Mutating a nanobody against immunity protein Imm1

The starting design is a 118-residue nanobody that rests against its target, the immunity protein Imm1 from Actinomycetota, mainly through its first and second binding loops. All structures here are models, and the effects on binding are computed estimates that no experiment has tested.

Target sequence: MRYTLHWGRDNARRIATVAELDGLLSFLTTVRGRDGAPHGVDLLPAGATEGGLQLGLGHPQRAFAIWLDGAAGAGRGSYGIDDDLEAWPEPIGFDCGIEVVDFKPAWTRVTPEQAIRAATEYMVTGAKPTCLRFDANV

Starting nanobody: DVQLVESGGGLVQPGGSLRLSCVASGFNLLLYATGWVRQAPGKGLEWVSEIIVFRFINYADSVKGRFAISRDNAKNTLYLQMNRLKPEDTAVYYCARGEITGLRLDYAGQGTQVTVSS

Numbering runs sequentially along each chain, without an antibody scheme. Binder Phe54 lies against target Gly40, Gln54, Phe64, Cys96 and Phe103. Beside it, binder Arg55 forms a salt bridge with target Asp42 and hydrogen bonds to the target backbone at Gly8, Gly40 and Cys96, while binder Phe56 meets target His6, Leu44 and Thr49. In the first loop, Leu30 touches target Val101 and Phe103, and Leu31 touches target Tyr79.

Every mutation is in the binder. Each mutant is made from, and compared with, the best design so far, called the reference.

Does Tyr32 to Phe make this nanobody a better predicted binder?

Result: No, it is about the same. Tyr32 leans on target Arg76, and Phe keeps that contact and adds target Gly75, while binder Ile52 loses target Glu50. The hydroxyl appears dispensable, but the reference keeps Tyr.

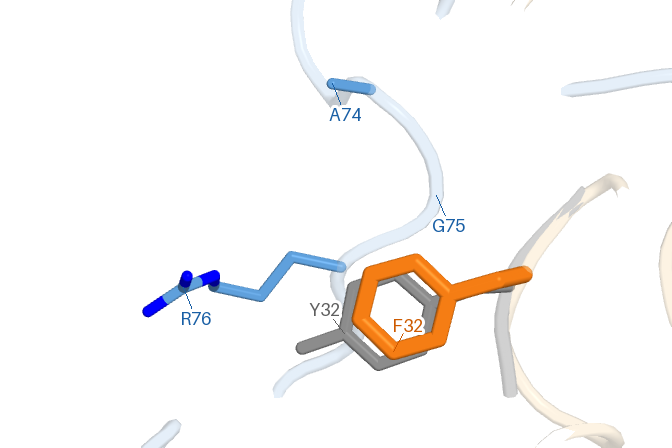
Tyr32 to Phe beside target Ala74, Gly75 and Arg76, with the old side chain gray, the new one orange and target residues blue. Throughout, dashed lines are the polar contacts of just the one model drawn; the text follows the consensus of the predictions, so the two can differ.

Would the Ile100 to Tyr mutant be expected to bind better or worse than the reference?

Result: Far worse. Ile100 has no consistent contact with the target, yet the mutant cannot be placed reliably. The larger ring may crowd the interface or disturb its own loop, though the contacts do not settle this.

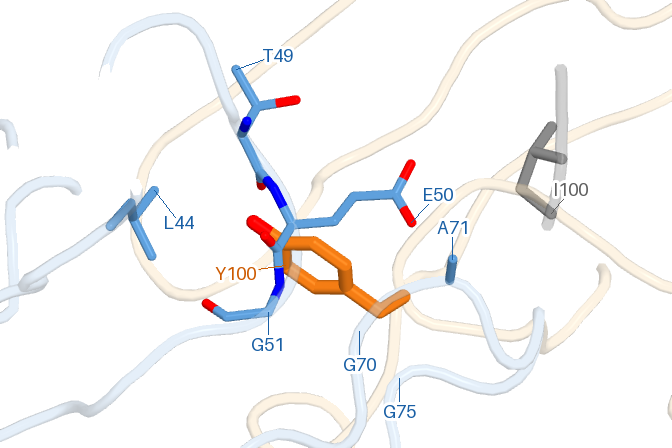
Ile100 to Tyr, laid onto the reference pose, near target Leu44, Thr49, Glu50 and Ala71.

In your view, does Arg104 to Lys make the modeled binder stick better?

Result: No, predicted binding stays roughly where it was. Neither side chain steadily engages the target, and the swap preserves a long, positively charged residue. Arg104 stays.

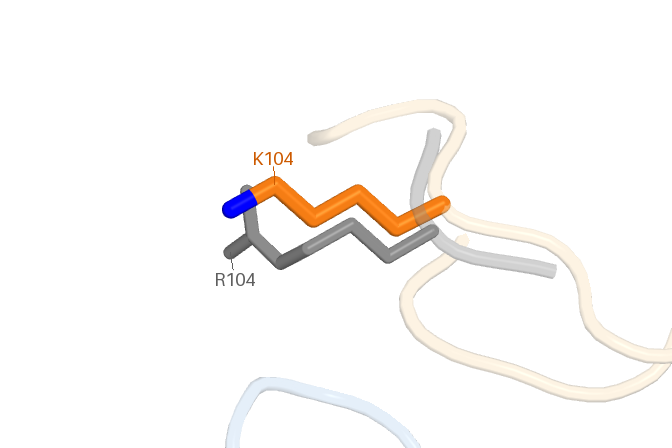
Arg104 to Lys, with no target residue close enough to draw.

Do Leu31 to His and Phe54 to Arg together hurt or help predicted binding?

Result: They hurt greatly. The reference has Leu31 on target Tyr79 and Phe54 among target Phe64, Cys96 and Phe103, whereas the mutant has no dependable binding mode. Burying a charge in that largely nonpolar site is a plausible cause, although the two mutations are not separated here.

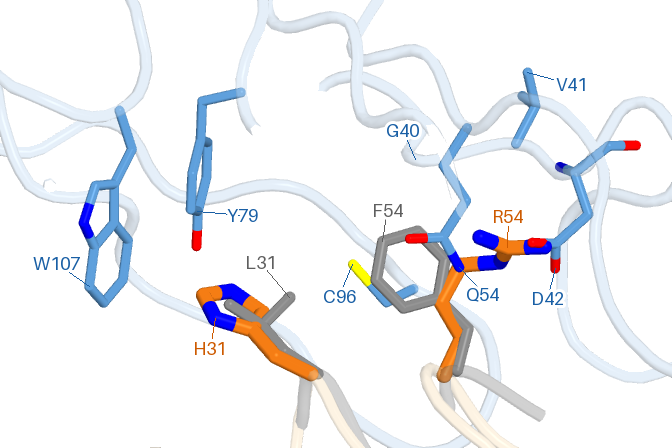
Leu31 to His and Phe54 to Arg, laid onto the reference pose, near target Asp42, Gln54, Tyr79 and Cys96.

Does combining Phe54 to His with Arg55 to Val make a better predicted binder?

Result: No, a far worse one, with no trustworthy pose. His is smaller and more polar than Phe, and Val can supply neither the salt bridge to target Asp42 nor arginine's hydrogen bonds to the target backbone. Either change could be responsible.

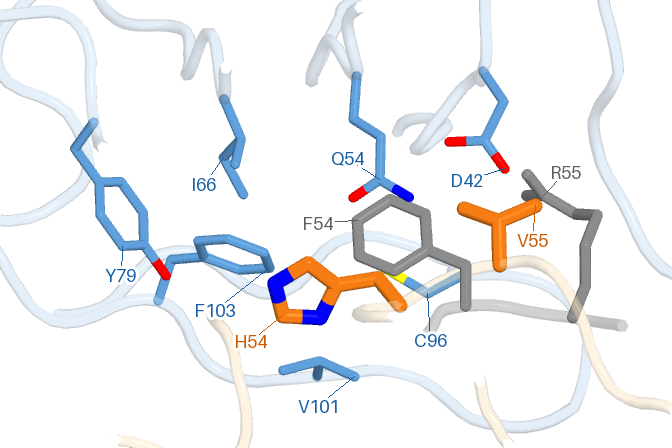
Phe54 to His and Arg55 to Val near target Asp42, Gln54, Cys96 and Phe103.

Would a mutant with Ala33 to Ser and Phe56 to Pro be predicted to bind better or worse?

Result: Far worse than the reference, and its placement is uncertain. Ala33 only grazes target Ala74 and Gly75, while Phe56 covers target His6, Leu44 and Thr49. Proline removes the aromatic ring and constrains the backbone beside binder Arg55, making it the likelier, though unproven, cause.

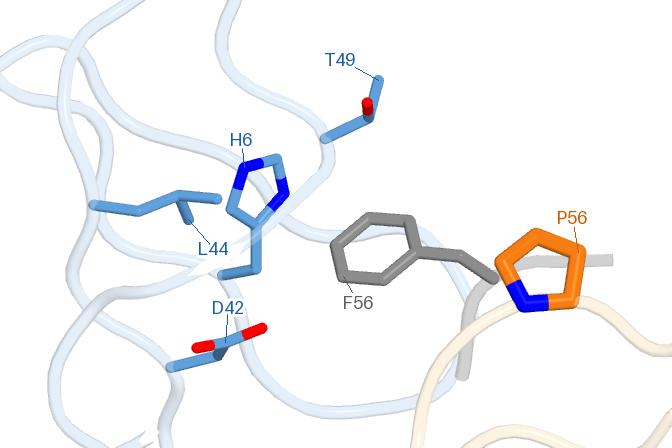
Phe56 to Pro near target His6, Asp42, Leu44 and Thr49.

Would you expect Asn28 to Pro with Leu31 to His to make the binder stick better?

Result: Yes, predicted binding improves. Where Leu31 simply touches target Tyr79, His also hydrogen bonds to it and reaches target Trp107. A small polar ring seems well suited to these aromatic neighbors. Pro28, like Asn, only brushes target Trp107, but could affect loop shape, so the credit belongs to the pair. Although binder Ile52 loses target Thr49 and binder Phe56 loses target Leu44, this mutant becomes the reference.

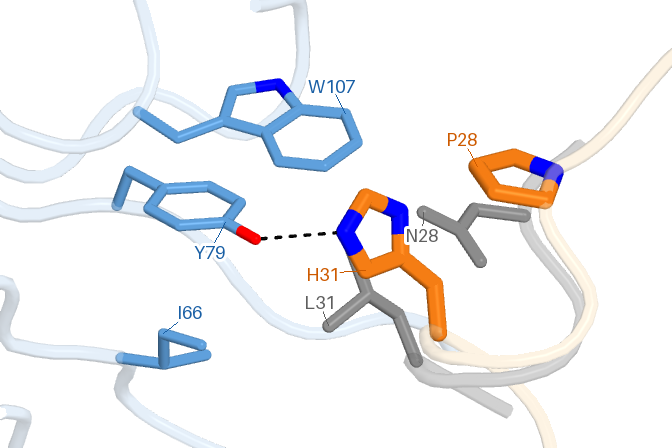
Asn28 to Pro and Leu31 to His near target Ile66, Tyr79 and Trp107.

Do His31 to Leu and Phe54 to Tyr together hurt or help predicted binding?

Result: They hurt badly, leaving no convincing pose. Leu cannot make histidine's hydrogen bond to target Tyr79, but the starting design docks with Leu there. That suggests an additional cost from the hydroxyl of Tyr54, which may lack room or a partner where Phe sits.

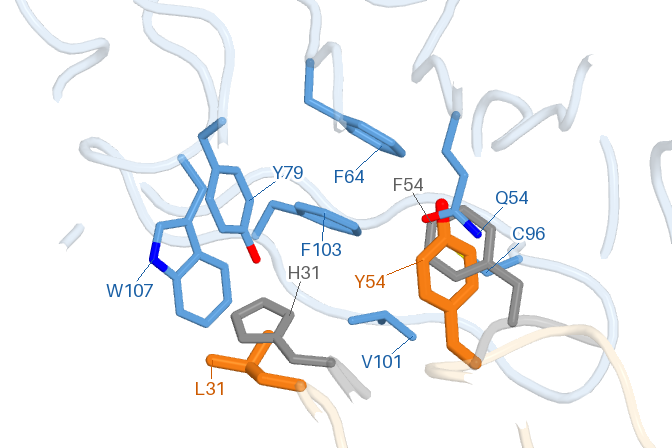
His31 to Leu and Phe54 to Tyr near target Phe64, Tyr79, Cys96 and Phe103.

Does pairing His31 to Trp with Val53 to Trp make a better predicted binder?

Result: No, a worse one. Trp31 still hydrogen bonds to target Tyr79 but trades target Trp107 for Ile66. Trp53 rests on target Gly51 and Leu68, where Val makes only glancing contacts. Binder Phe56 gains target Asp42, but binder Leu30 loses target Phe103 and binder Asn73 loses target Glu99. The added bulk may shift the binder away from useful contacts.

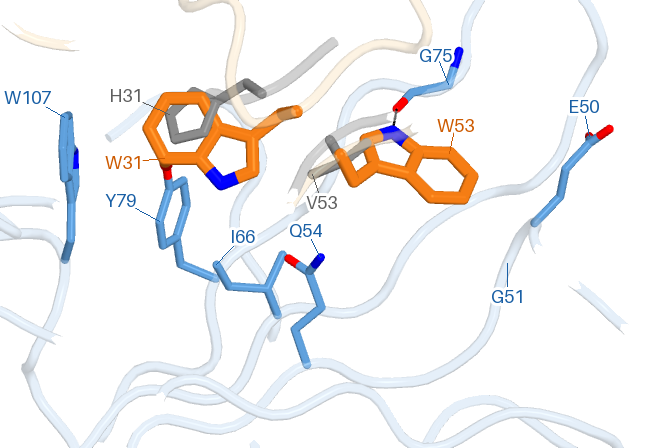
His31 to Trp and Val53 to Trp near target Gly51, Ile66, Tyr79 and Trp107.

Would a mutant with Leu30 to Phe and Val53 to His be expected to bind better or worse?

Result: Better than the reference. Phe30 retains leucine's contacts with target Val101 and Phe103 and extends to Trp107. His53 settles on target Leu68, whereas Val only skims target Gln54 and Ala72. Fuller packing probably outweighs the lost contact between binder Glu99 and target Gly73, though each mutation's share is unknown. Both are carried into the new reference.

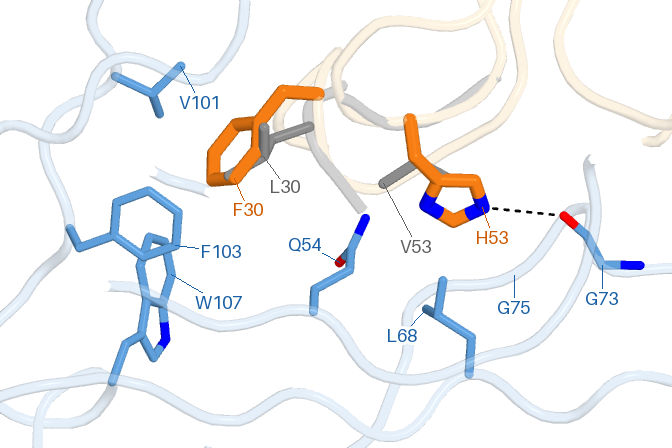
Leu30 to Phe and Val53 to His near target Leu68, Val101, Phe103 and Trp107.

In your judgment, does Phe54 to Ser make the modeled binder stick better?

Result: No, predicted binding becomes far worse. The ring's packing against target Gly40, Gln54, Phe64, Cys96 and Phe103 disappears. Ser54 makes a backbone-to-backbone hydrogen bond with target Ile98, and binder Arg55 adds packing against target Asp42, but these apparently cannot replace a filled pocket. This lone mutation ties the loss directly to position 54.

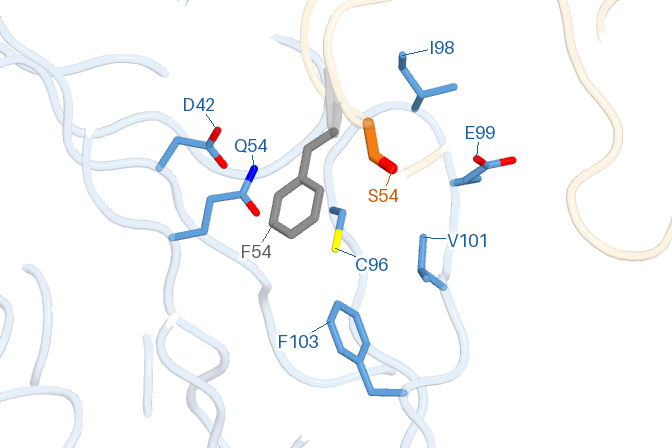
Phe54 to Ser near target Gln54, Cys96, Ile98 and Phe103.

Do His31 to Gln and Phe54 to Gln together hurt or help predicted binding?

Result: They hurt severely. Gln31 keeps its packing and hydrogen bond with target Tyr79 but gives up target Arg76 and Trp107. Binder Gln54 hydrogen bonds to the target's own Gln54, yet packs only against target Cys96. Binder Asn73 also loses a backbone hydrogen bond to target Glu99. Polar bonding seems a poor substitute for the surfaces of the two rings.

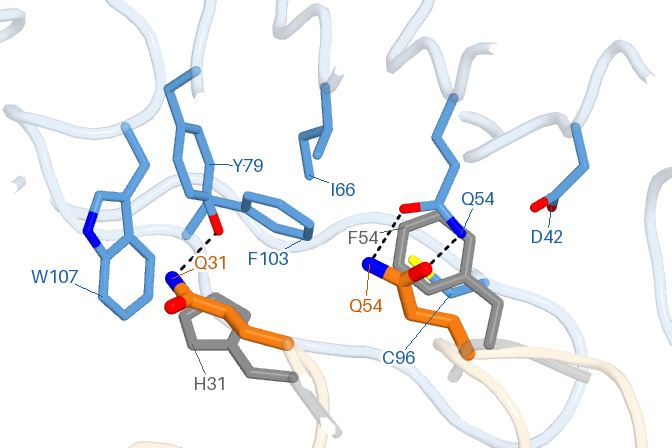
His31 to Gln and Phe54 to Gln near target Gln54, Tyr79, Cys96 and Trp107.

Does His53 to Leu with Phe56 to Pro make a better predicted binder?

Result: No, a far worse one that cannot be positioned with confidence. In the reference, His53 touches target Leu68 and Phe56 lies on target His6, Asp42 and Leu44. Pro56 has now fared badly alongside two different mutations, which strengthens the case against it without isolating it.

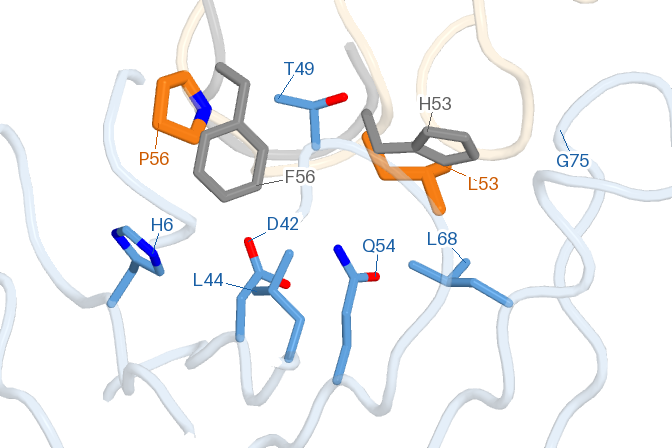
His53 to Leu and Phe56 to Pro near target His6, Asp42, Leu44 and Leu68.

Would a mutant with Phe30 to Tyr and Phe56 to Glu be predicted to bind better or worse?

Result: Far worse than the reference, with no reliable complex to inspect. Glu56 would replace a ring that touches target Asp42 with a repelling negative charge. Tyr30 would bring a hydroxyl toward the nonpolar patch of target Val101, Phe103 and Trp107. Either or both could matter.

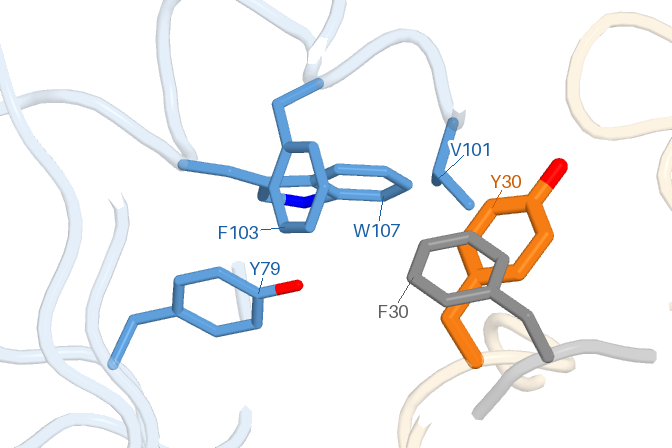
Phe30 to Tyr near target Tyr79, Val101, Phe103 and Trp107.

Would you expect His31 to Val to make the binder stick better?

Result: No, it makes predicted binding much worse. His contacts target Arg76, Tyr79 and Trp107 and hydrogen bonds to the tyrosine, while Val reaches only target Gly77. Binder Phe54 picks up target Val41, evidently too little to compensate. Valine probably lacks both the reach and the polar group that this site favors.

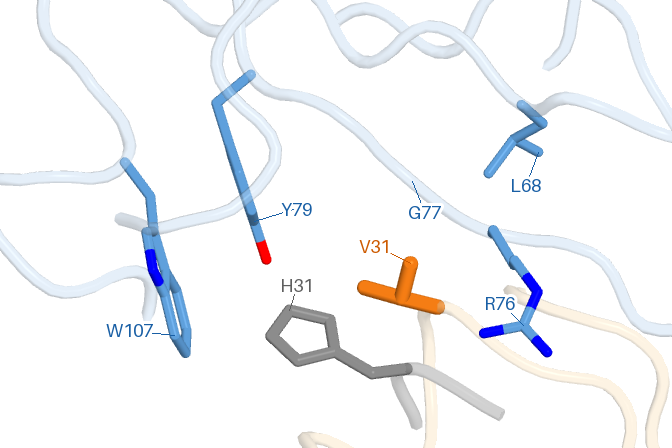
His31 to Val near target Arg76, Gly77, Tyr79 and Trp107.

Does Arg104 to Asn hurt or help predicted binding?

Result: It helps, and this mutant becomes the reference. Neither residue holds a steady contact with the target, so the contacts do not explain the gain. Since Lys makes little difference, an indirect effect of removing the positive charge or altering loop shape is possible.

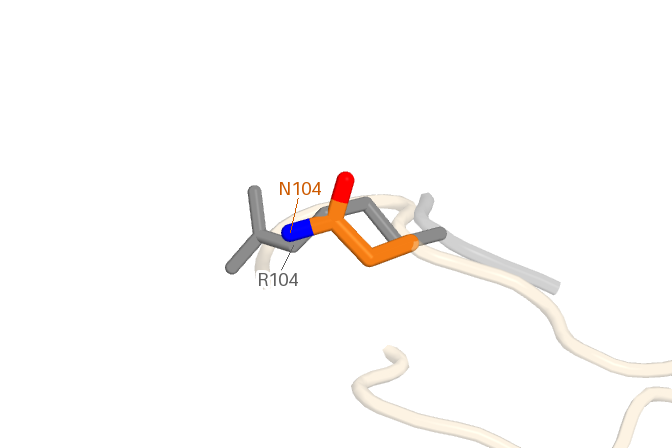
Arg104 to Asn, with no target residue close enough to draw.

The best design overall carries Asn28 to Pro, Leu30 to Phe, Leu31 to His, Val53 to His and Arg104 to Asn. It is predicted to bind far better than the start, and its interface is modeled with confidence.

Final nanobody: DVQLVESGGGLVQPGGSLRLSCVASGFPLFHYATGWVRQAPGKGLEWVSEIIHFRFINYADSVKGRFAISRDNAKNTLYLQMNRLKPEDTAVYYCARGEITGLNLDYAGQGTQVTVSS

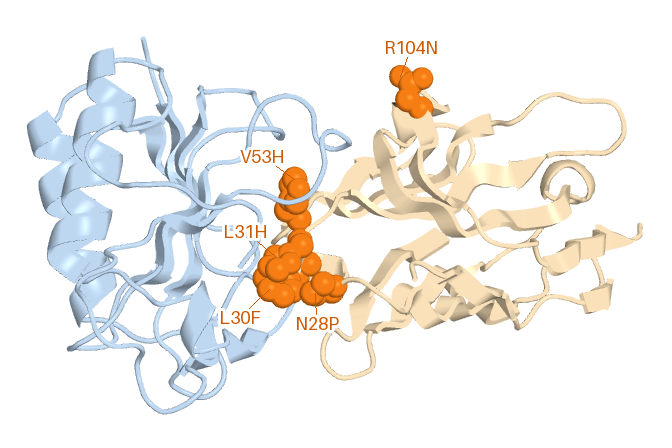
The final complex, with the target pale blue, the binder pale orange and side chains that differ from the start as orange spheres.

Against Imm1, the predictions favor a binder built around Phe54, Arg55 and Phe56. Position 54 calls for a nonpolar aromatic ring against target Phe64, Cys96 and Phe103. Ser alone is very costly there, and every double mutant containing Arg, His, Tyr or Gln at that position also fares far worse. Arg55 pairs with target Asp42 and bonds to the target backbone, while Phe56 covers target His6 and Leu44. Both appear worth keeping, although neither is mutated alone.

In the first loop, the predictions favor His31, which combines a hydrogen bond to target Tyr79 with packing against target Trp107. Binder Phe30, on the target's Val101, Phe103 and Trp107, and binder His53, on its Leu68, are favored as a pair. Pro28's own contribution is unknown, and Asn104 helps without a steady contact.

The binder changes to avoid are small or polar replacements for Phe54, Val at 31 and Tyr at 100. Less directly, the double mutants also argue against Val at 55, Pro or Glu at 56, and Trp at both 31 and 53.